# Reading substitutions in a minibinder for a PRD domain-containing protein

The target is a PRD domain-containing protein from Enterobacterales, or possibly one domain of it: METRLKILYDAQVIDSAVYFGMLNVLTRLEQHWQLSIRHSQGEMLITHMANALMRASQGQVIPAIDDEILKEIETTAVFANIREINNDLLSLFTFQVPDYEVGYLLANLYGLHLAQQTAC

The starting design is a 92-residue minibinder: SKEREKNDEANVKQRILISAAIDYKQEVKDPKGSKEEKEEAKKEGKEALKKAKEIIEENKGKSPKLVKNLKRILKQLKEIVEELVEFVDKNN

Structure prediction before any mutation:
Amino acid sequence: METRLKILYDAQVIDSAVYFGMLNVLTRLEQHWQLSIRHSQGEMLITHMANALMRASQGQVIPAIDDEILKEIETTAVFANIREINNDLLSLFTFQVPDYEVGYLLANLYGLHLAQQTAC
Amino acid sequence: SKEREKNDEANVKQRILISAAIDYKQEVKDPKGSKEEKEEAKKEGKEALKKAKEIIEENKGKSPKLVKNLKRILKQLKEIVEELVEFVDKNN
């Protein structure tokens, strides 16, 4: 987790604002939300979020995932909780994250939720 | 609704692999990244593709619409992974 973020920071893939903000994200997930994140889905979530935040801060645009994916996430029973977690984590950053990045973040958070059910 | 939730899980897992592959492709194209980091991103991309194929096999006997959608997403993932592999091989 932290090692991955350090590699991205040292390689200048992410800047200091994103790097330190992501360290706070780890603390929020474990301490405030009490989620298990020390596994492959947690690694994918933090890597994707770091890259997405860096793209957002630079105004870099990627193709949005199709609307069908967003609709699938929105129909899950846990969507309200996943959205609340996402909003809390994004509140740690001063720049706006565009909707096409939010869809991928929500998918990764849903994957993190699924990982809680098997982390025992 | 339990069958729908399992289908939604498979669809979401496949899309998480797409999100990872987008990031790996970006990492290999970054001129500031080391060769070692780019080779690791290439390995991670290939593993994501392998996982996507496993998801399809796990769901092969289920709804034809689900299997068709999982295969459509696999095609998108293959294109991303092939691009990142080609980039690493050409520049390493």
């Amino acid at each position: 987790m932290e090692t991955r973020l350090k590699i991205l920071y040292d390689a200048q893939v992410i800047d200091s604002a994103v790097y330190f903000g992501m360290l706070n994200v780890l603390t929020r997930l474990e301490q405030h939300w009490q989620l298990s994140i020390r596994h492959s889905q947690g690694e994918m979530l933090i890597t994707h979020m770091a890259n997405a935040l860096m793209r957002a801060s630079q105004g870099q645009v990627i193709p949005a995932i199709d609307d069908e994916i967003l609709k699938e996430i929105e129909t899950t029973a846990v969507f309200a909780n996943i959205r609340e977690i996402n909003n809390d984590l994004l509140s740690l950053f001063t720049f706006q994250v565009p909707d096409y990045e939010v869809g991928y973040l929500l998918a990764n958070l849903y994957g993190l939720h699924l990982a809680q059910q098997t982390a025992c | 609704s339990k069958e729908r939730e399992k289908n939604d899980e498979a669809n979401v897992k496949q899309r998480i692999l797409i999100s990872a592959a987008i990031d790996y492709k970006q990492e290999v194209k970054d001129p500031k990244g080391s060769k070692e980091e780019k080779e690791e991103a290439k390995k991670e991309g290939k593993e994501a593709l392998k996982k996507a194929k496993e998801i399809i096999e796990e769901n092969k006997g289920k709804s034809p619409k689900l299997v068709k959608n999982l295969k459509r997403i696999l095609k998108q993932l293959k294109e991303i992974v092939e691009e990142l592999v080609e980039f690493v091989d050409k520049n390493n």

The binder lays its first helix across a mostly helical site. Toward one end, binder Val12 and Ile16 sit against a patch that includes target Met44, Ala107 and Tyr110, with acidic Asp66 and Glu72 nearby. Further along, binder Asp23, Gln26 and Glu27 meet a polar cluster of target Arg4, His48, Asn51 and Arg55, and the following loop passes target Gln12.

All structures here are computational predictions, and all outcomes come from scoring their interfaces rather than from measurement. Each candidate is compared with the current lead, the best design up to that point.

## D23Y

What happens when Asp23, on the binder's first helix, becomes tyrosine? The candidate scores far below the starting design, which remains the lead. Asp23 hydrogen-bonds to target His48, rests against His48 and Asn51, and forms a salt bridge with Arg55. The variant cannot be placed reliably, so the explanation is an inference: a bulky, neutral ring probably suits neither the space nor the charge.

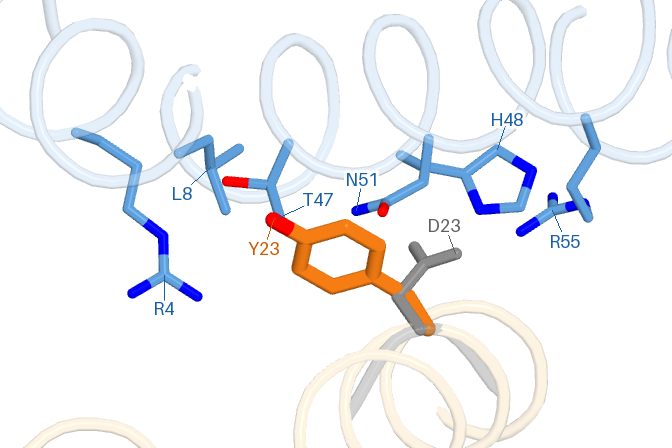
D23Y laid onto the earlier pose, with the old side chain in gray, the new one in orange, and target residues including His48, Asn51 and Arg55 in blue. Here and below, any dashes link polar atoms that lie close in one sampled model; the description keeps to bonds found in a majority of the models.

## R15E and K32W

How does R15E in the first helix fare alongside K32W in the loop? The pair brings a large predicted gain and becomes the current lead.

Glu15 keeps arginine's packing against target Ile65 and Ile69, but trades a salt bridge with Asp66 for a normally unfavorable meeting of like charges. Trp32 lies against target Gln12, as lysine did. Elsewhere, binder Asn11, Ile18 and Ile22 gain packing against target Ile69, Tyr104 and Ile62, respectively. That broader fit may outweigh the repulsion, though neither substitution can be credited alone.

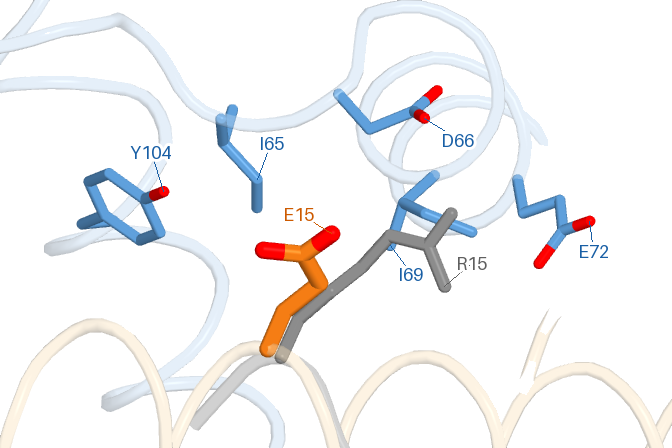
R15E beside target Ile65, Asp66 and Ile69.

## D23E

Can glutamate stand in for binder Asp23? The result is a large predicted loss, and the lead is unchanged. Glutamate keeps the charge that pairs with target Arg55, yet no dependable pose emerges. Its extra methylene may push the carboxylate out of position for both Arg55 and His48.

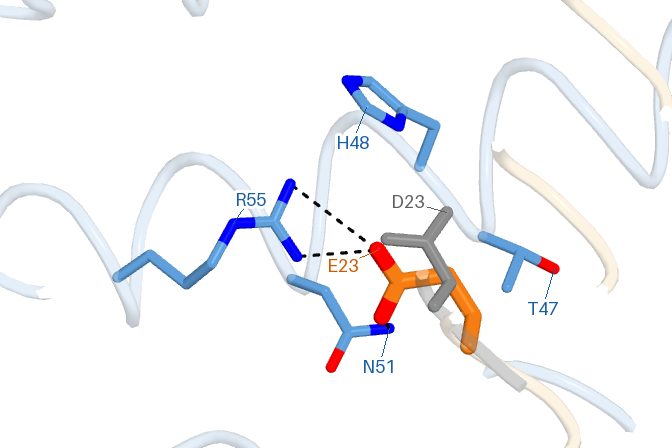
D23E among target Thr47, His48, Asn51 and Arg55.

## D23Q and W32Y

What about D23Q in the first helix with W32Y in the loop? This candidate scores far below the current lead and is dropped. Glutamine removes the charge facing target Arg55, while tyrosine offers target Gln12 a smaller ring. The modelled placement is uncertain. Earlier results cast suspicion on position 23, but the two effects cannot be separated.

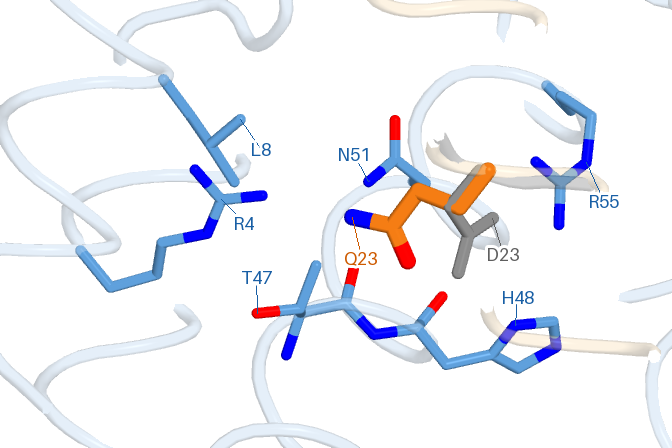
D23Q laid onto the earlier pose, near target His48, Asn51 and Arg55.

## E9Q and E15R

How does the first helix respond to E9Q together with E15R? The predicted loss is large, so both glutamates stay. Gln9 touches target Leu114 just as Glu9 does. The restored Arg15, however, pairs with target Asp67 instead of its original partner Asp66, and its packing moves from Ile65 and Ile69 to Ile69 and Leu70. This shift may be the cost, although E9Q could contribute. Adding a salt bridge evidently does not ensure a higher score.

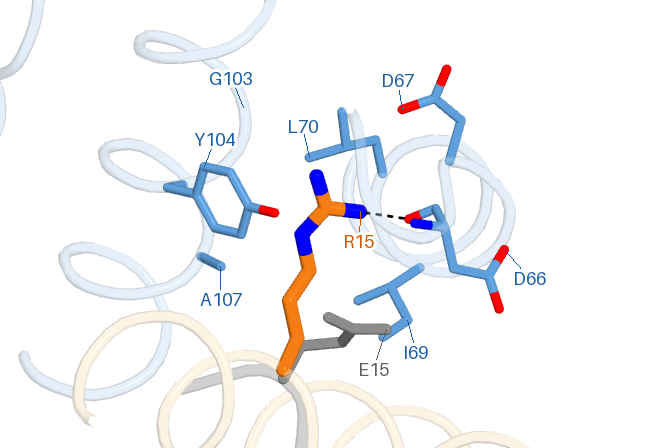
E15R with target Asp66, Asp67, Ile69 and Leu70.

## I16V and D23E

What follows from combining I16V and D23E, both in the first helix? The candidate lands far below the current lead and is set aside. It shortens the side chain facing target Met44 and lengthens the one facing His48 and Arg55, leaving no trustworthy pose to inspect. Since D23E is already costly alone, this says little about valine.

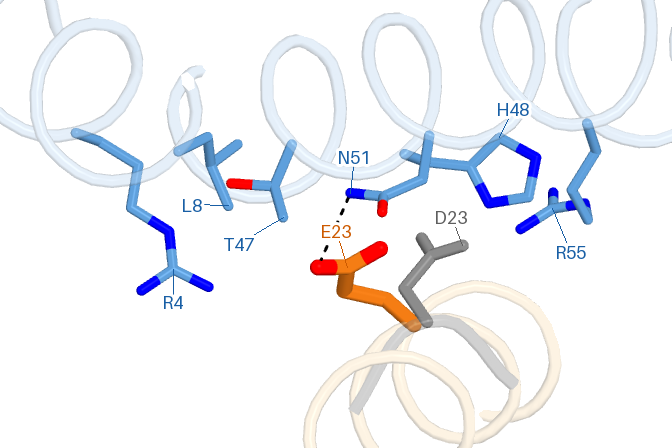
D23E from the paired substitution, near target His48, Asn51 and Arg55.

## I16V

What does I16V do on its own? It produces a large predicted loss, and the binder keeps Ile16. Isoleucine nestles against target Gln41, Met44, Ala107 and Asn108. Valine, one carbon smaller, no longer reaches Gln41, and the backbone hydrogen bond from binder Ser19 to target His48 also disappears. The extra bulk may help seat the neighboring turn of the helix.

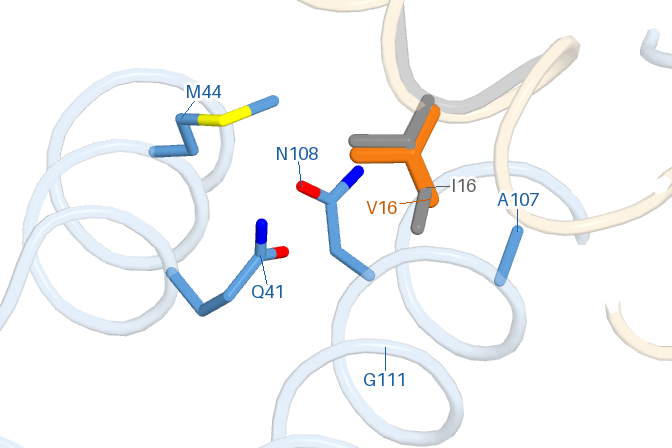
I16V among target Gln41, Met44, Ala107 and Asn108.

## I16V and R72K

Does the picture change when R72K, in the third helix, accompanies I16V? This pair also scores far below the current lead and is not kept. Lys72 preserves arginine's salt bridge with target Asp66. Val16 holds on to target Met44 and Asn108 but misses Gln41 and Ala107. Binder Val12 also loses Ala107, and binder Asp8 stops packing against target Glu72. Thinner packing is a plausible cause, with lysine's share unresolved.

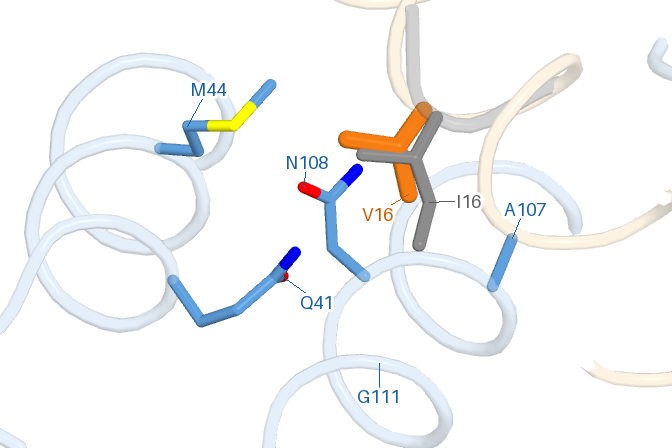
I16V from the paired substitution, with target Gln41, Met44, Ala107 and Asn108.

## I16G

What if binder Ile16 becomes glycine? A large predicted loss follows, leaving the lead in place. Of isoleucine's contacts, only a graze of target Met44 survives. Binder Arg4 gains hydrogen bonds to target Thr75 and the Glu72 backbone, and binder Asp8 bonds to target Tyr110, but binder Asp8, Glu9 and Val12 all lose packing. The new polar contacts apparently cannot replace a well-filled patch, and glycine may also loosen the helix.

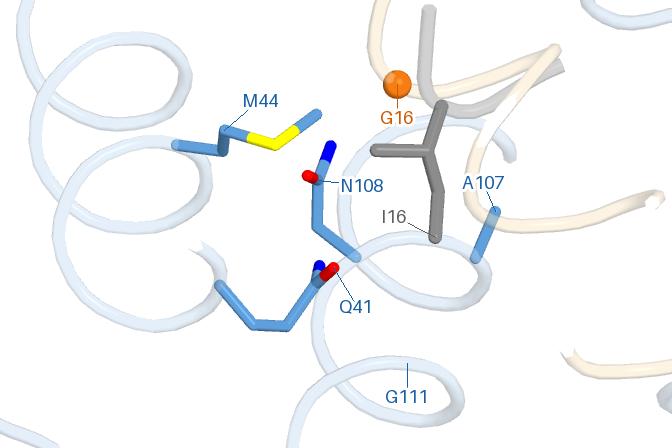
I16G opposite target Gln41, Met44, Ala107 and Asn108.

## I18R

How does arginine fare in place of Ile18 on the first helix? It scores below the current lead, so isoleucine stays. Packing against target Tyr104 gives way to a hydrogen bond with it. Binder Asn11 and Ser19 lose hydrogen bonds to target Glu72 and His48, respectively, while binder Glu37 gains contact with target Ala11 and binder Glu15 is no longer close to target Asp66. On balance, the tyrosine ring seems better served by a nonpolar neighbor.

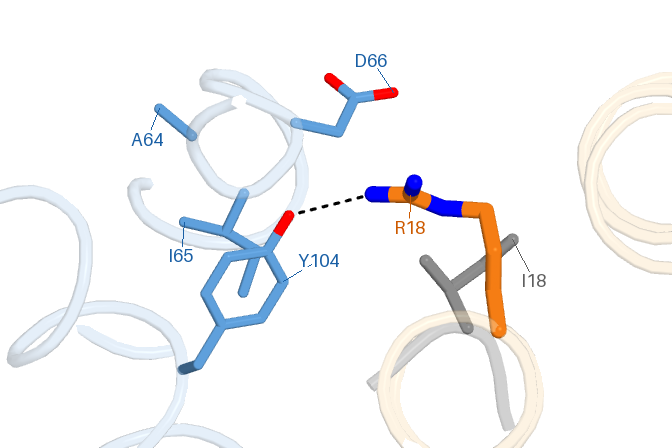
I18R near target Ile65, Asp66 and Tyr104.

## Q76M

What comes of changing Gln76, in the third helix, to methionine? The predicted loss is large, and the substitution is discarded. Glutamine only brushes target Tyr104, and the methionine variant has no reliable placement. The contacts do not explain so large an effect.

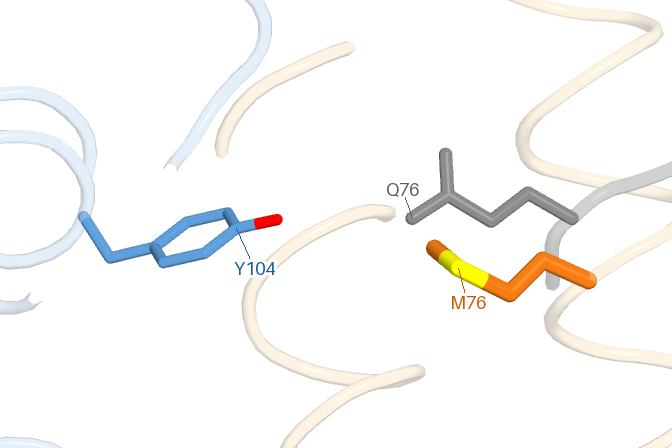
Q76M laid onto the earlier pose, beside target Tyr104.

## D23S

Would a small, polar serine suit binder position 23? It scores far below the current lead, and Asp23 is retained. The pose is uncertain, but serine lacks the charge to pair with target Arg55 and may fall short of His48. Taken with the other replacements, this suggests that both aspartate's length and its charge matter.

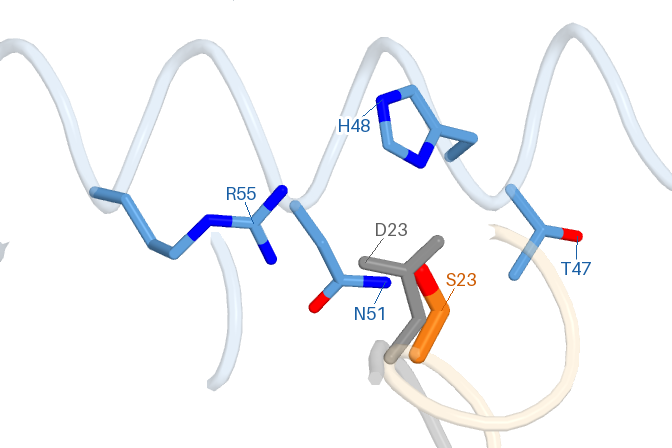
D23S facing target Thr47, His48, Asn51 and Arg55.

## E37D

What is the effect of E37D in the second helix? The candidate scores about level with the current lead, which keeps its place. Glu37 only skims target Ile7 and Ala11, and the shorter Asp37 skims Ile7 alone. With the charge preserved and so little contact, there is probably little to disturb.

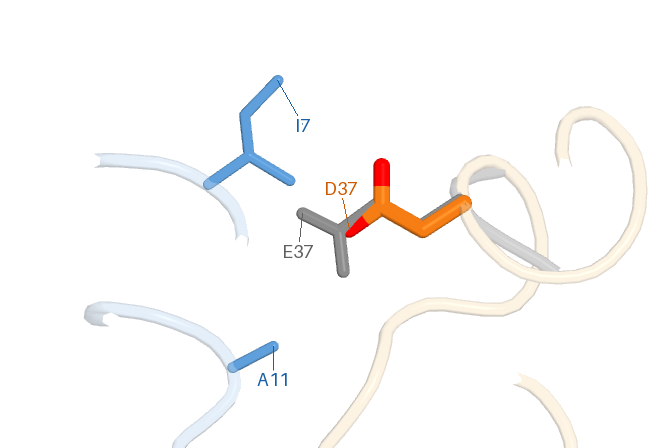
E37D next to target Ile7 and Ala11.

## I18G

How does glycine compare with binder Ile18? It gives a large predicted loss and is not carried forward. Glycine has no side chain to lay against target Tyr104, and the complex cannot be modelled with confidence. Lost nonpolar packing would fit the arginine result too, while extra backbone flexibility may explain the steeper drop here.

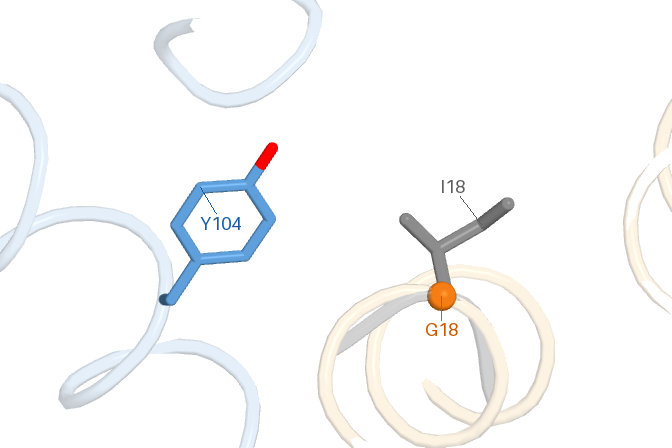
I18G beside target Tyr104.

## D8L

What happens when Asp8, early in the first helix, becomes leucine? The candidate scores far above the current lead and replaces it. Aspartate holds a negative charge against target Glu72. Leucine keeps that contact without the repulsion and extends to target Ile73 and Tyr110. Binder Arg4 also gains a salt bridge with Glu72.

Better nonpolar coverage and charge matching probably outweigh the costs: binder Asn11 loses its hydrogen bond to target Glu72, and binder Asp30 its packing against target Val13.

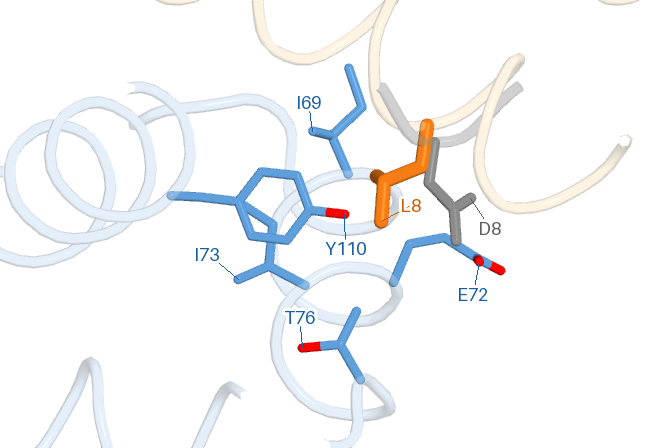
D8L among target Glu72, Ile73 and Tyr110.

## L8I

Does it matter if the binder's new Leu8 becomes isoleucine? The score is essentially unchanged, and leucine stays. Ile8 still meets target Glu72 and Tyr110, exchanging Ile73 for Thr76. Target Glu72 regains its hydrogen bond with binder Asn11 and loses its salt bridge with binder Arg4. Nonpolar character seems to matter more here than exact branching.

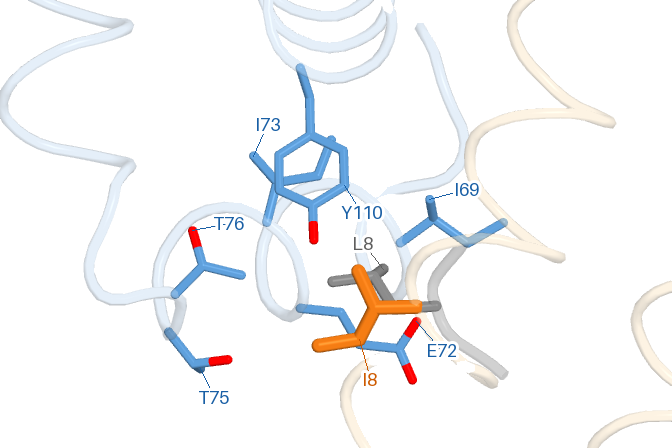
L8I with target Glu72, Ile73, Thr76 and Tyr110.

## D30S

What does serine do in place of Asp30 in the binder's loop? It yields a predicted gain and becomes the current lead. Aspartate makes only glancing contact with target Ala11, Gln12 and Val13, whereas serine hydrogen-bonds to the Ala11 backbone. Binder Trp32 adds packing against Ala11 and a hydrogen bond to Gln12, and binder Glu27 settles against target Leu8. A small, neutral hydrogen-bond donor may let the loop fit more closely.

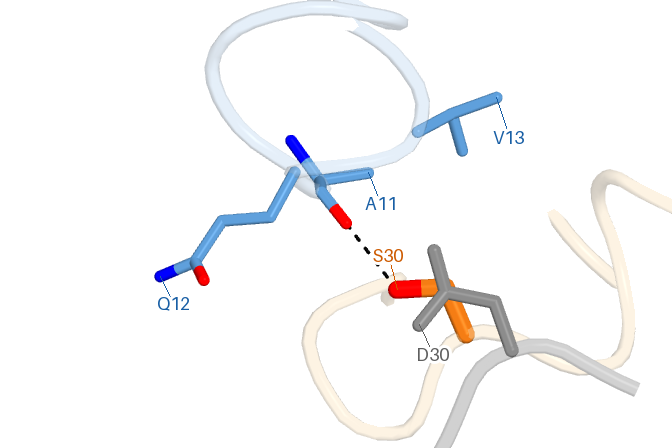
D30S alongside target Ala11, Gln12 and Val13.

## Q76A

How does alanine fare at position 76 of the third helix? It scores far below the current lead, so Gln76 remains. The faint contact with target Tyr104 fades, and binder Ser19 and Trp32 lose hydrogen bonds to target His48 and Gln12, respectively. Since methionine also loses here, glutamine may support the binder's shape or seating indirectly, but its own contacts do not show how.

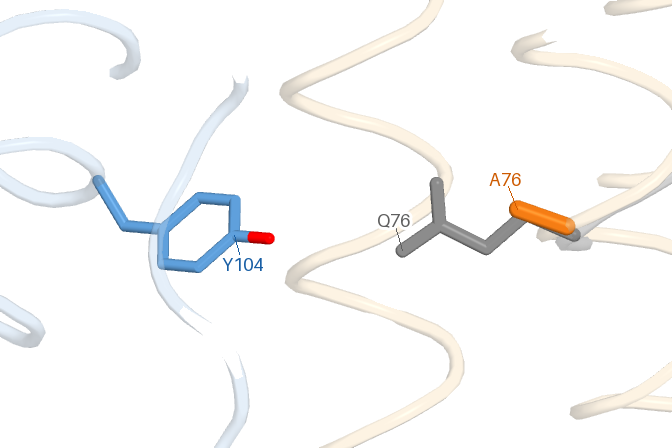
Q76A near target Tyr104.

## The design with D8L, R15E, D30S and K32W

The best design overall carries these four substitutions: SKEREKNLEANVKQEILISAAIDYKQEVKSPWGSKEEKEEAKKEGKEALKKAKEIIEENKGKSPKLVKNLKRILKQLKEIVEELVEFVDKNN

It scores far above the start and has a confidently predicted interface, though whether it really binds is unknown.

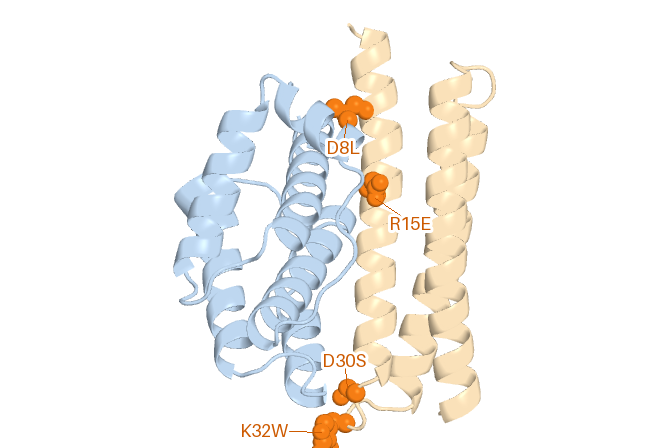
The whole complex, with the target in pale blue, the binder in pale orange, and the D8L, R15E, D30S and K32W side chains as orange spheres.

## What this target wants from a binder

The predictions favor a helix with aspartate at position 23, facing target His48, Asn51 and Arg55. Binder Ser19, Gln26 and Glu27 extend this polar network, although they are not varied here. Nonpolar side chains carry much of the rest: Ile16 against target Met44 and Ala107, Ile18 against target Tyr104, and leucine or isoleucine at position 8 against target Tyr110.

In the binder's loop, the predictions prefer a small hydrogen-bonding serine at position 30. Binder Glu15 and Trp32 are favored as a pair, and Gln76 is worth keeping despite its slight contact. Position 37 accepts either acidic residue.

The predicted losses argue against replacing binder Asp23, shrinking Ile16, putting arginine or glycine at position 18, or leaving aspartate at position 8 beside target Glu72. They also caution against giving up close packing merely to add a hydrogen bond or salt bridge.